# Nanobody variants against a PaaI family thioesterase

Target, a PaaI family thioesterase from Streptomycetaceae: MRGYHRLLDGIVAGRAGPPPVVEAMRLPGIDGWADGRVWGTWDVDPVVVGPGGVFGGYLAAVADSFSGICMYTVLEDGQWLATRELTLRFLLPVTGGRVRTESSVVRTEGRRVWIDTVFRTDDGTKVCTARAVQVVVAGQPPAPRPTAPSTAPSGDTSHARIPQ

Starting nanobody, numbered sequentially along its chain: QVQLVESGGGLVQAGGSLRLSCAASGRTSSLMTMGWFRRAPGKEREFVATIILPAGFTFYTDSVKGRFTISRDHAKNTVSLQMNSLRPEDTAVYYCAAVTDFTFEISPSDVDYWGQGTRVTVSA

The two are predicted to dock like this:
Amino acid sequence: MRGYHRLLDGIVAGRAGPPPVVEAMRLPGIDGWADGRVWGTWDVDPVVVGPGGVFGGYLAAVADSFSGICMYTVLEDGQWLATRELTLRFLLPVTGGRVRTESSVVRTEGRRVWIDTVFRTDDGTKVCTARAVQVVVAGQPPAPRPTAPSTAPSGDTSHARIPQ
Amino acid sequence: QVQLVESGGGLVQAGGSLRLSCAASGRTSSLMTMGWFRRAPGKEREFVATIILPAGFTFYTDSVKGRFTISRDHAKNTVSLQMNSLRPEDTAVYYCAAVTDFTFEISPSDVDYWGQGTRVTVSA
């Protein structure tokens, strides 16, 4: 827990450099966190906007990222996570401006953690929701498995539940 | 126990590049953070970069941002430091470090395991 909280503080403060996938996909970071909750406000980059608004797959990637960061608020030292499911509902198109994204733990049963993510425009309008099912992997991260050779950078307390 | 073995040091002219590698062996499943420190002649060991092993987040000291990249090679259970645009001030012995906790700004006293060091010399 203490290690993950230091990581979260580092992410909020801008001291932790993003993983390559976060950088490559231009995923937004968080602005704050609390037990079982993370949030952030981000500007829609025109590059992710298609004819019907922000590409739905981009919103899925943001939801996946925020749900993973939300898990850091509840993981204990030595634990890791695996995403089991990610389900989105696209309610209204997002064409530009700022988006507020908030992820909350809504249920925990054994090793499974349900996290809801809500996307809102500046006026408070809910435009997209997601639910992630995360599985806590006890002990240590999985051993690395062989990949294609790469020189790129790696390139290469909460016991509280937050109701929906 | 964990053993860390560095490689890739050597002599390079200013503006050149080198890639350091650190192979971890032993009970590596407890490691959460790996990184690099360096010791310039006549100076104390200073922090260079870290990577959080499961998450992939990185942190760099200011003097190397934009020039150095830390990465993990999953195939060989190694952590690498790509050093570009090298300067004579980068001359040092570079040490691999490993920590069993999540951390990104670390002091030498936070480190659980050290490598033996590899020398990097950057000529003017």
């Amino acid at each position: 827990m203490r290690g993950y909280h230091r990581l979260l503080d580092g992410i909020v403060a801008g001291r932790a450099g993003p993983p390559p996938v976060v950088e490559a996909m231009r995923l937004p970071g968080i602005d704050g966190w609390a037990d079982g909750r993370v949030w952030g406000t981000w500007d829609v980059d025109p590059v992710v906007v298609g004819p019907g608004g922000v590409f739905g797959g981009y919103l899925a990637a943001v939801a996946d990222s925020f749900s993973g960061i939300c898990m850091y608020t509840v993981l204990e030292d030595g634990q890791w996570l695996a995403t089991r499911e990610l389900t989105l509902r696209f309610l209204l198109p997002v064409t530009g401006g700022r988006v507020r994204t908030e992820s909350s733990v809504v249920r925990t049963e054994g090793r499974r953690v349900w996290i809801d993510t809500v996307f809102r425009t500046d006026d408070g309008t809910k435009v997209c929701t997601a639910r992630a099912v995360q599985v806590v992997v006890a002990g240590q991260p999985p051993a690395p498995r062989p990949t294609a050779p790469s020189t790129a950078p790696s390139g290469d307390t909460s016991h509280a539940r937050i109701p929906q | 126990q964990v053993q860390l073995v560095e490689s890739g040091g050597g002599l390079v002219q200013a503006g050149g590049s080198l890639r350091l590698s650190c192979a971890a062996s032993g009970r590596t499943s407890s490691l959460m953070t790996m990184g690099w420190f360096r010791r310039a002649p006549g100076k104390e060991r200073e922090f260079v970069a870290t990577i959080i092993l499961p998450a992939g987040f990185t942190f760099y000291t200011d003097s190397v941002k934009g020039r150095f990249t830390i990465s993990r090679d999953h195939a060989k259970n190694t952590v690498s430091l790509q050093m570009n645009s090298l300067r004579p001030e980068d001359t040092a012995v570079y040490y691999c470090a490993a920590v069993t906790d999540f951390t990104f700004e670390i002091s030498p006293s936070d480190v659980d395991y050290w490598g033996q060091g590899t020398r990097v010399t950057v000529s003017a």

Structures and outcomes alike were computed rather than measured, with effects on binding judged from models of the complex.

## The CDR loops and the target's N-terminal region

Trial 1 made the swaps S30R/F104R. In CDR1, S30 had grazed target Q140, while F104 in CDR3 had rested against target R6, L7, G10 and R15. The variant ranked about level with the start, which remained the template, the best design so far. In a shifted pose, R30 packed against target Q140, and R104 kept contact with target R6 but lay near the like charge of R15. Gains and losses may have cancelled.

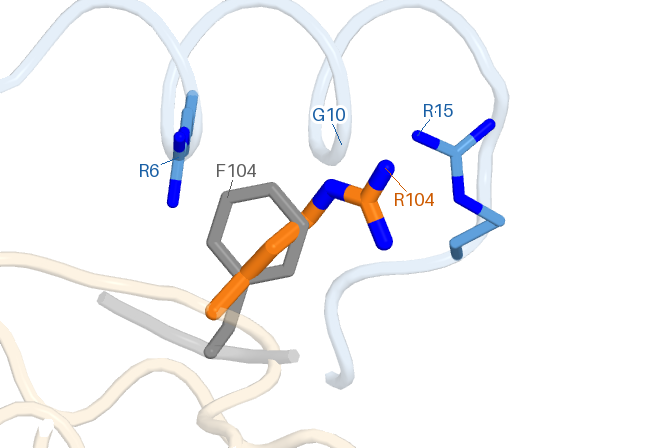
F104R beside target R6, G10 and R15, with the old binder laid onto the new pose, the old side chain gray, the new one orange and target residues blue. These views use one predicted model apiece and draw its polar contacts as dashes; some don't hold up in repeat predictions, and the text doesn't count them.

Trial 2 tested T100R at a CDR3 position with no steady target contact. The swap was predicted to be tolerated, and the template stayed. Although the pose moved, arginine found no lasting partner either, which probably explains the neutral result.

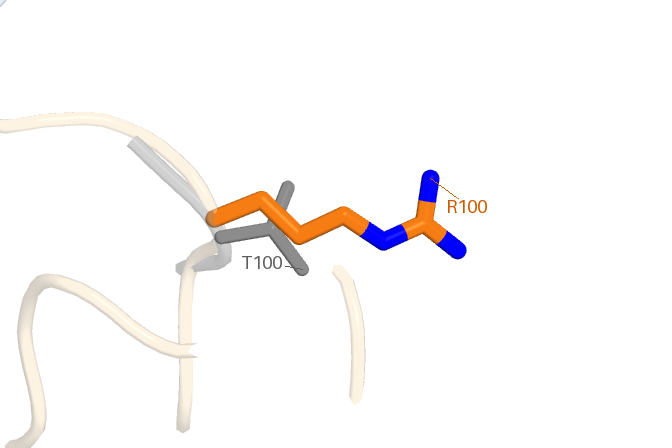
T100R, with no target residue near enough to be drawn.

Trial 3 introduced F57W in CDR2, where phenylalanine had lain among target L7, I11, A16, P18, P19 and Y72. This variant ranked higher and became the template. Tryptophan kept the nonpolar contacts, reached target G17 and hydrogen-bonded to Y72. The larger ring probably covered this hydrophobic patch more fully, and the gain came even though the shifted pose broke the salt bridge between binder D101 and target R6.

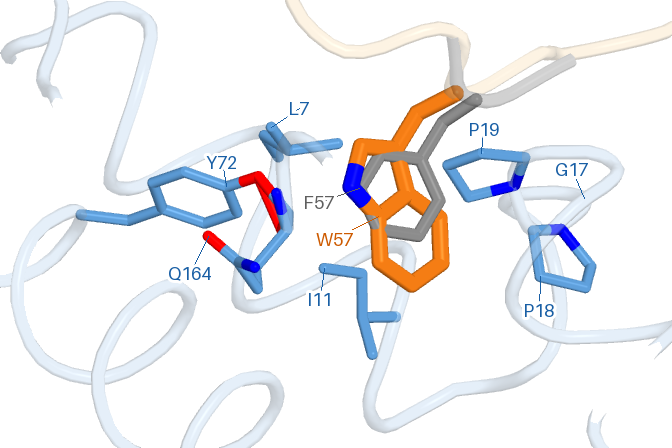
F57W among target L7, I11, G17, P18, P19 and Y72.

Trial 4 combined I52A/F104Y, at binder positions that both touched target L7 in the template. The ranking was essentially unchanged, and neither swap was kept. The pose shifted and A52 made no steady contact, while Y104 spread over target R6, L7, G10 and R15 and hydrogen-bonded to R15. The tyrosine may have made up for the packing lost with isoleucine.

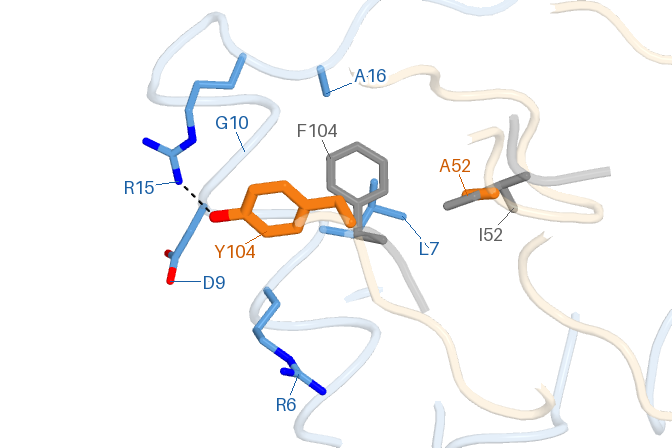
I52A/F104Y with target R6, L7, D9, G10, R15 and A16.

Trial 5 made W57D/T103D. Binder W57 had covered the hydrophobic patch and bonded to target Y72, whereas T103 had only brushed target R6. The pair was predicted to impair binding severely. No reliable pose emerged, so new contacts could not be assigned. Putting a small, charged side chain against a nonpolar surface was the likely cause, although T103D may have contributed.

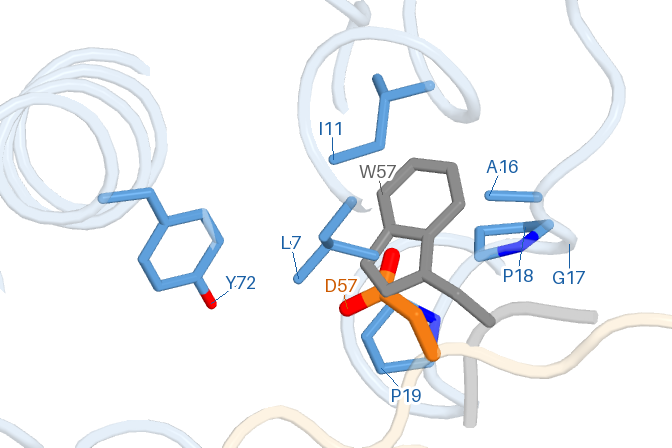
W57D with target L7, I11, A16, G17, P18, P19 and Y72.

Trial 6 tested F104L, replacing a ring that leaned on target L7. The swap was expected to enhance affinity and joined F57W in the template. Leucine touched both L7 and A16 of the target, and the adjusted pose restored the salt bridge from binder D101 to target R6. A smaller side chain may have let the loop settle better against the target's N-terminal helix.

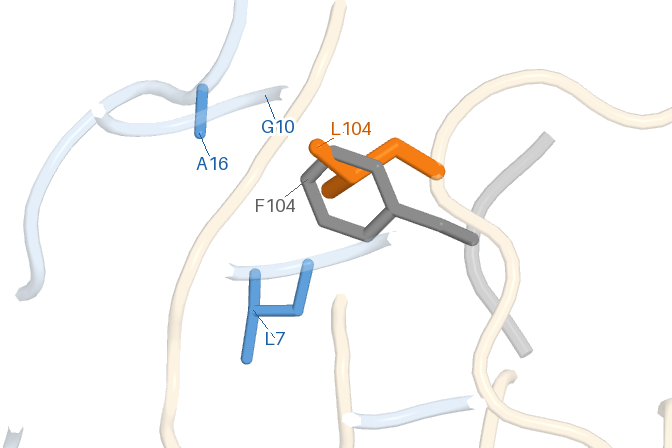
F104L beside target L7, G10 and A16.

## CDR1 and CDR2 along the target surface

Trial 7 paired W57I/T58N. Binder W57 had lain across target L7, I11 and A16 through P19. Its neighbour T58 had hydrogen-bonded to the backbone of target G17 through both its own backbone and its side chain. The variant ranked far lower and could not be placed on the target with confidence. Isoleucine probably lacked the breadth to replace tryptophan, but its effect could not be separated from that of T58N.

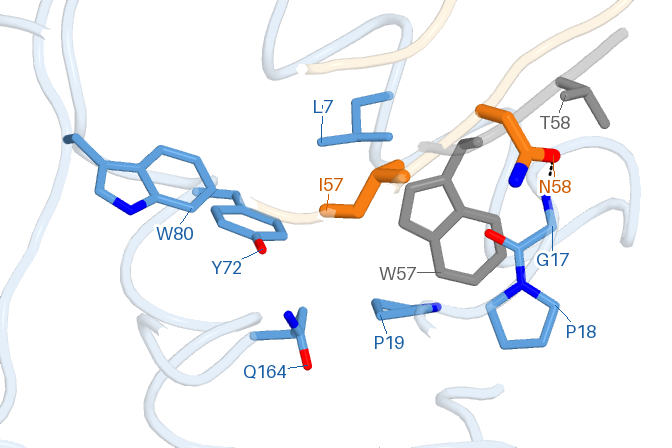
W57I/T58N with target L7, G17, P18, P19, Y72 and W80.

Trial 8 placed M32D in CDR1, where methionine had packed against target G78. It was predicted to be damaging. Aspartate only skimmed that glycine, and binder E105 lost its packing against target R15. Shorter reach was a plausible reason, and a negative charge may also have been unwelcome beside the loop carrying target D77.

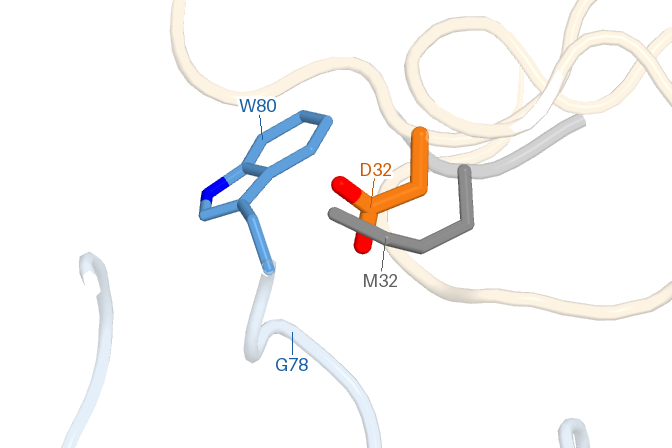
M32D near target G78 and W80.

Trial 9 made F59I, exchanging a CDR2 ring that lay against target R15. The variant ranked worse. Isoleucine still touched that arginine, but binder E105 no longer packed against it, and binder D101 lost its salt bridge to target R6. A flat aromatic face may support an arginine side chain better than a branched aliphatic group does.

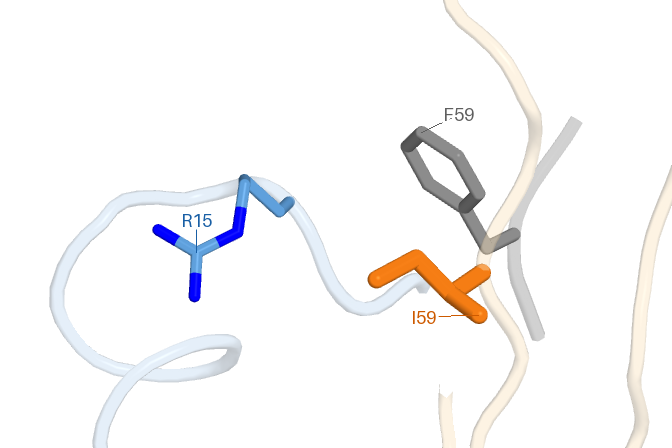
F59I beside target R15.

Trial 10 introduced P54K, where the CDR2 proline had rested on target W80. Predicted binding hardly changed, and the template kept proline. Lysine maintained the contact in a shifted pose, though the salt bridge from binder D101 to target R6 disappeared. The hydrocarbon part of lysine may have stood in for the proline ring.

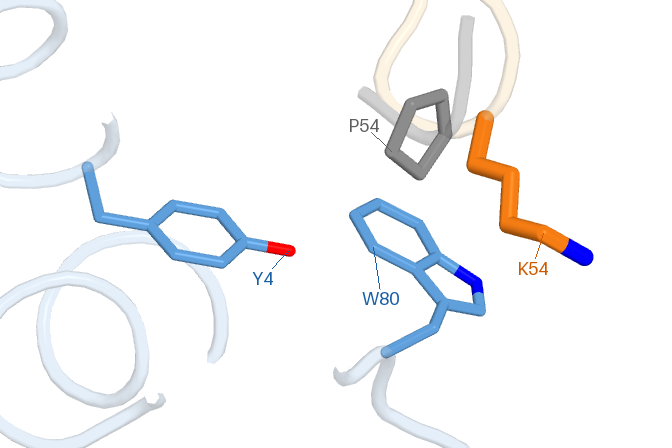
P54K near target Y4 and W80.

Trial 11 combined T28S/T58L. The backbone of binder T28 had hydrogen-bonded to target Q140, and T58 had held target G17 through backbone and side chain. Together the swaps were expected to reduce affinity. S28 had no steady contact, and L58, lacking a hydroxyl, kept only the backbone bond. Packing around target R6, R15 and A16 also rearranged. Either lost hydrogen bond could have accounted for the decline.

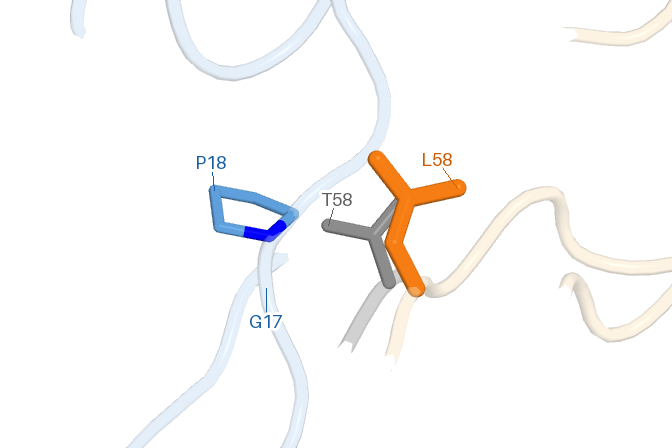
T58L beside target G17 and P18.

## The surfaces around target R15 and W80

Trial 12 tested L104H, where leucine had touched target L7 and A16. It ranked about the same as the template and was not carried forward. In the shifted pose, histidine lay against target R6 and binder F59 took up L7 and A16, while binder D101 and E105 lost their salt bridges. The new F59 contacts may have compensated for the missing leucine.

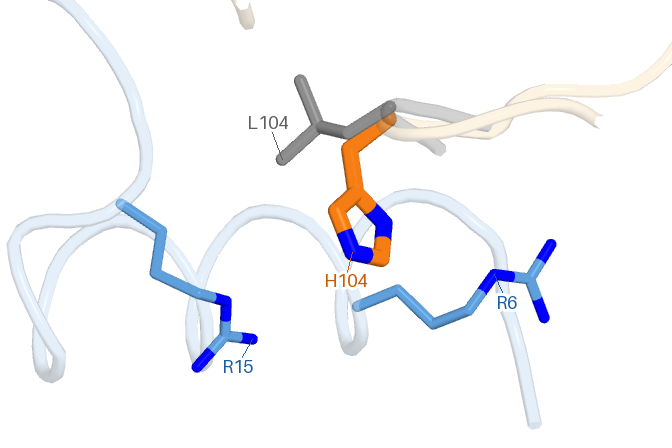
L104H near target R6 and R15, with the old binder laid onto the new pose.

Trial 13 made P54I/A55S. Binder P54 had sat against target W80, and A55 had lightly touched target L7, P19, Y72 and W80. The pair ranked lower. Both new residues contacted target W80, but the pose moved and binder M32 came away from target G78. Losing proline's rigidity or adding a hydroxyl in mostly nonpolar surroundings may have altered how CDR2 sat.

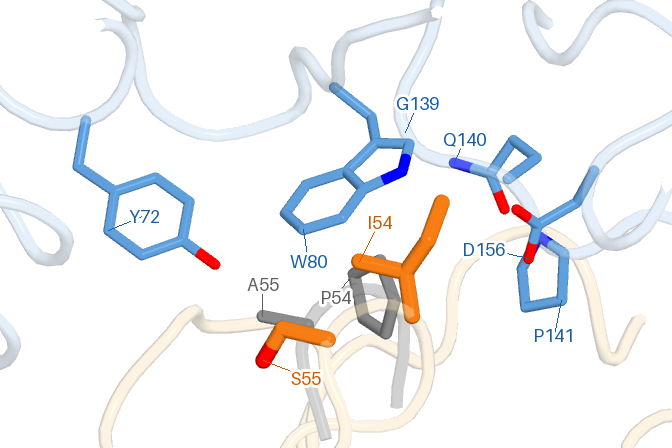
P54I/A55S with target Y72, W80, G139, Q140 and P141, with the old binder laid onto the new pose.

Trial 14 introduced E105M in CDR3, where glutamate had packed against target R15 and formed a salt bridge with it. The swap was predicted to be tolerated, and the template stood. Methionine made no stable contact. As the pose shifted, binder L104 left target L7 and A16 and binder D101 lost its salt bridge, while F59 gained target L7, G10 and A16. This side of the interface seemed able to trade one set of contacts for another.

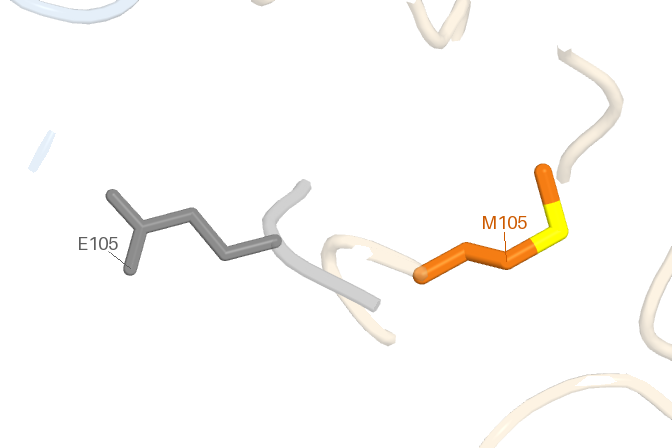
E105M, with the old binder laid onto the new pose and no target residue close enough to be drawn.

Trial 15 made the single swap W57V, at the tryptophan spanning target L7, I11 and A16 through P19. It was predicted to be strongly damaging, and no trustworthy pose resulted. With no accompanying swap, this trial showed how heavily the modelled complex depended on binder position 57. Valine is nonpolar but was probably much too small for the patch, a reading consistent with the aspartate and isoleucine variants.

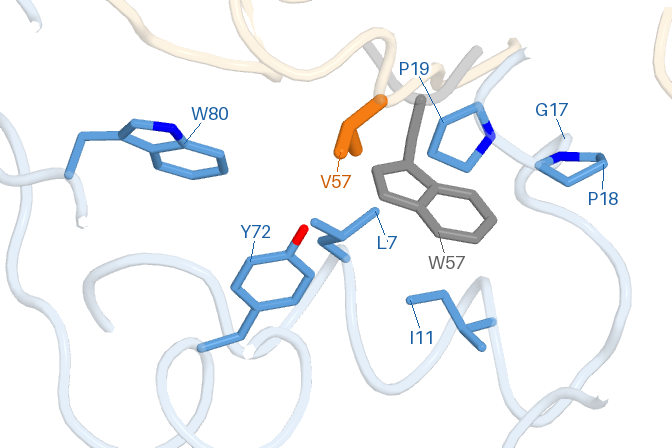
W57V with target L7, I11, G17, P18, P19, Y72 and W80.

Trial 16 paired F59Y/L104N. Binder F59 had leaned on target R15, and L104 on target L7 and A16. The variant ranked far worse. Y59 touched target R15 and A16, while N104 exchanged nonpolar packing for a hydrogen bond to the backbone of target R6. The binder also lost its D101 salt bridge and E105 packing. Unlike in the L104H variant, position 59 did not take over target L7, which may explain the difference, although neither swap was tested alone.

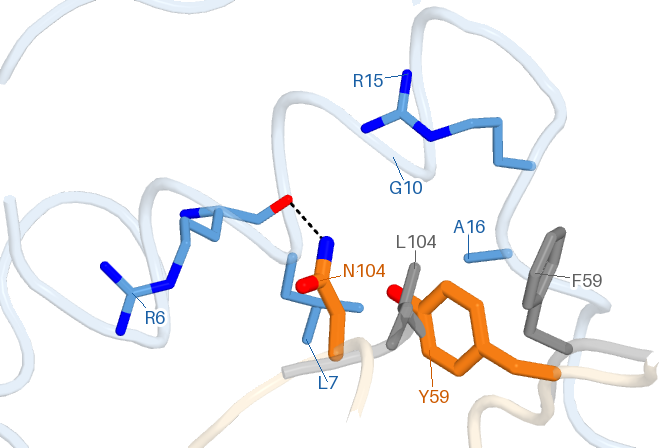
F59Y/L104N with target R6, L7, G10, R15 and A16.

## The target segment from D77 to W80

Trial 17 tested P54E at the proline resting on target W80. It was predicted to impair binding. Glutamate still touched that tryptophan, so the contacts did not explain the result. Because lysine had been tolerated here, negative charge was a more plausible cause than the loss of proline alone.

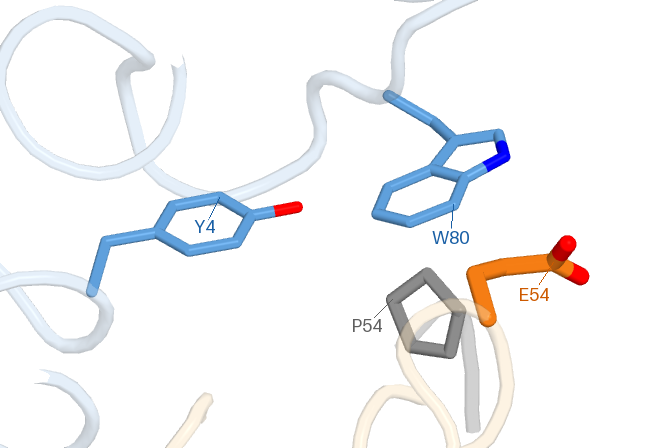
P54E near target Y4 and W80.

Trial 18 made D101K/F102V in CDR3. Binder D101 had formed a salt bridge with target R6 but also lay near the like charge of target D77, and F102 had packed against target G3 and Y4. The variant ranked far higher and became the template. K101 lay against target D77, while V102 touched target Y4 and D77 and made a backbone-to-backbone hydrogen bond with D77. Binder S29 gained a backbone bond to target Q140 and M32 reached target G139, whereas E105 let go of target R15. Relief of charge repulsion and a smaller neighbouring side chain probably allowed a closer approach to target D77, but the credit belonged to the pair.

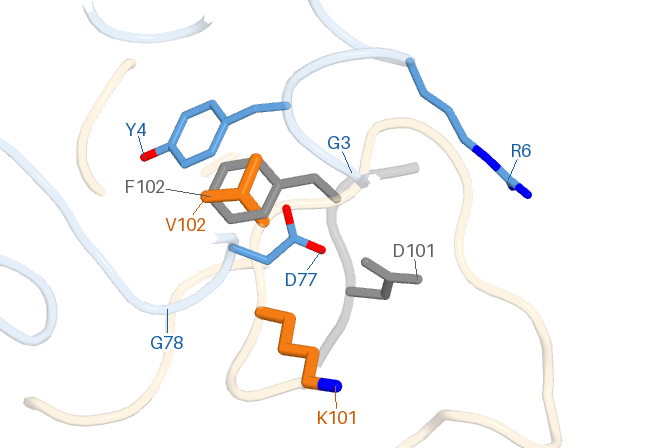
D101K/F102V with target G3, Y4, R6, D77 and G78.

## The whole interface

The best design carried F57W/D101K/F102V/F104L, ranked far higher than the start and had a confidently predicted interface.

Its sequence: QVQLVESGGGLVQAGGSLRLSCAASGRTSSLMTMGWFRRAPGKEREFVATIILPAGWTFYTDSVKGRFTISRDHAKNTVSLQMNSLRPEDTAVYYCAAVTKVTLEISPSDVDYWGQGTRVTVSA

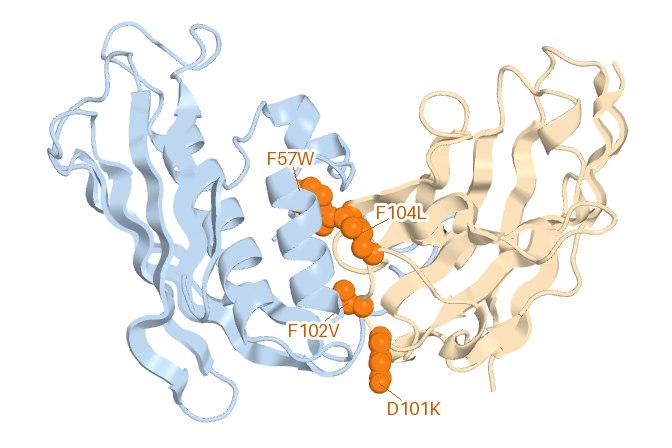
The whole final complex, with the target pale blue, the binder pale orange and the side chains that differ from the start as orange spheres.

The predictions favored a large aromatic side chain at binder position 57, with tryptophan preferred to phenylalanine, over target L7, I11 and A16 through P19. Every variant with a small residue there ranked far lower. Next to it, they favored keeping T58, which bonded to the backbone of target G17, and phenylalanine over isoleucine at 59 against target R15.

Near target D77, the preferred combination was lysine at binder 101 with valine at 102. Binder M32 against target G78 and P54 against target W80 supported this side, together with CDR1 backbone bonds to target Q140. Lysine was tolerated at 54, but the predictions argued against acidic residues at 32 and 54.

At binder 104, leucine against target L7 and A16 was predicted to be advantageous over phenylalanine. Histidine did about as well as leucine, whereas asparagine combined with F59Y was a pairing to avoid. Salt bridges to target R6 and R15 appeared dispensable, and the best design had neither. Overall, the predictions favored a binder that covered the hydrophobic patch broadly, kept its hydrogen bonds to the target backbone and held negative charge away from target D77 through W80.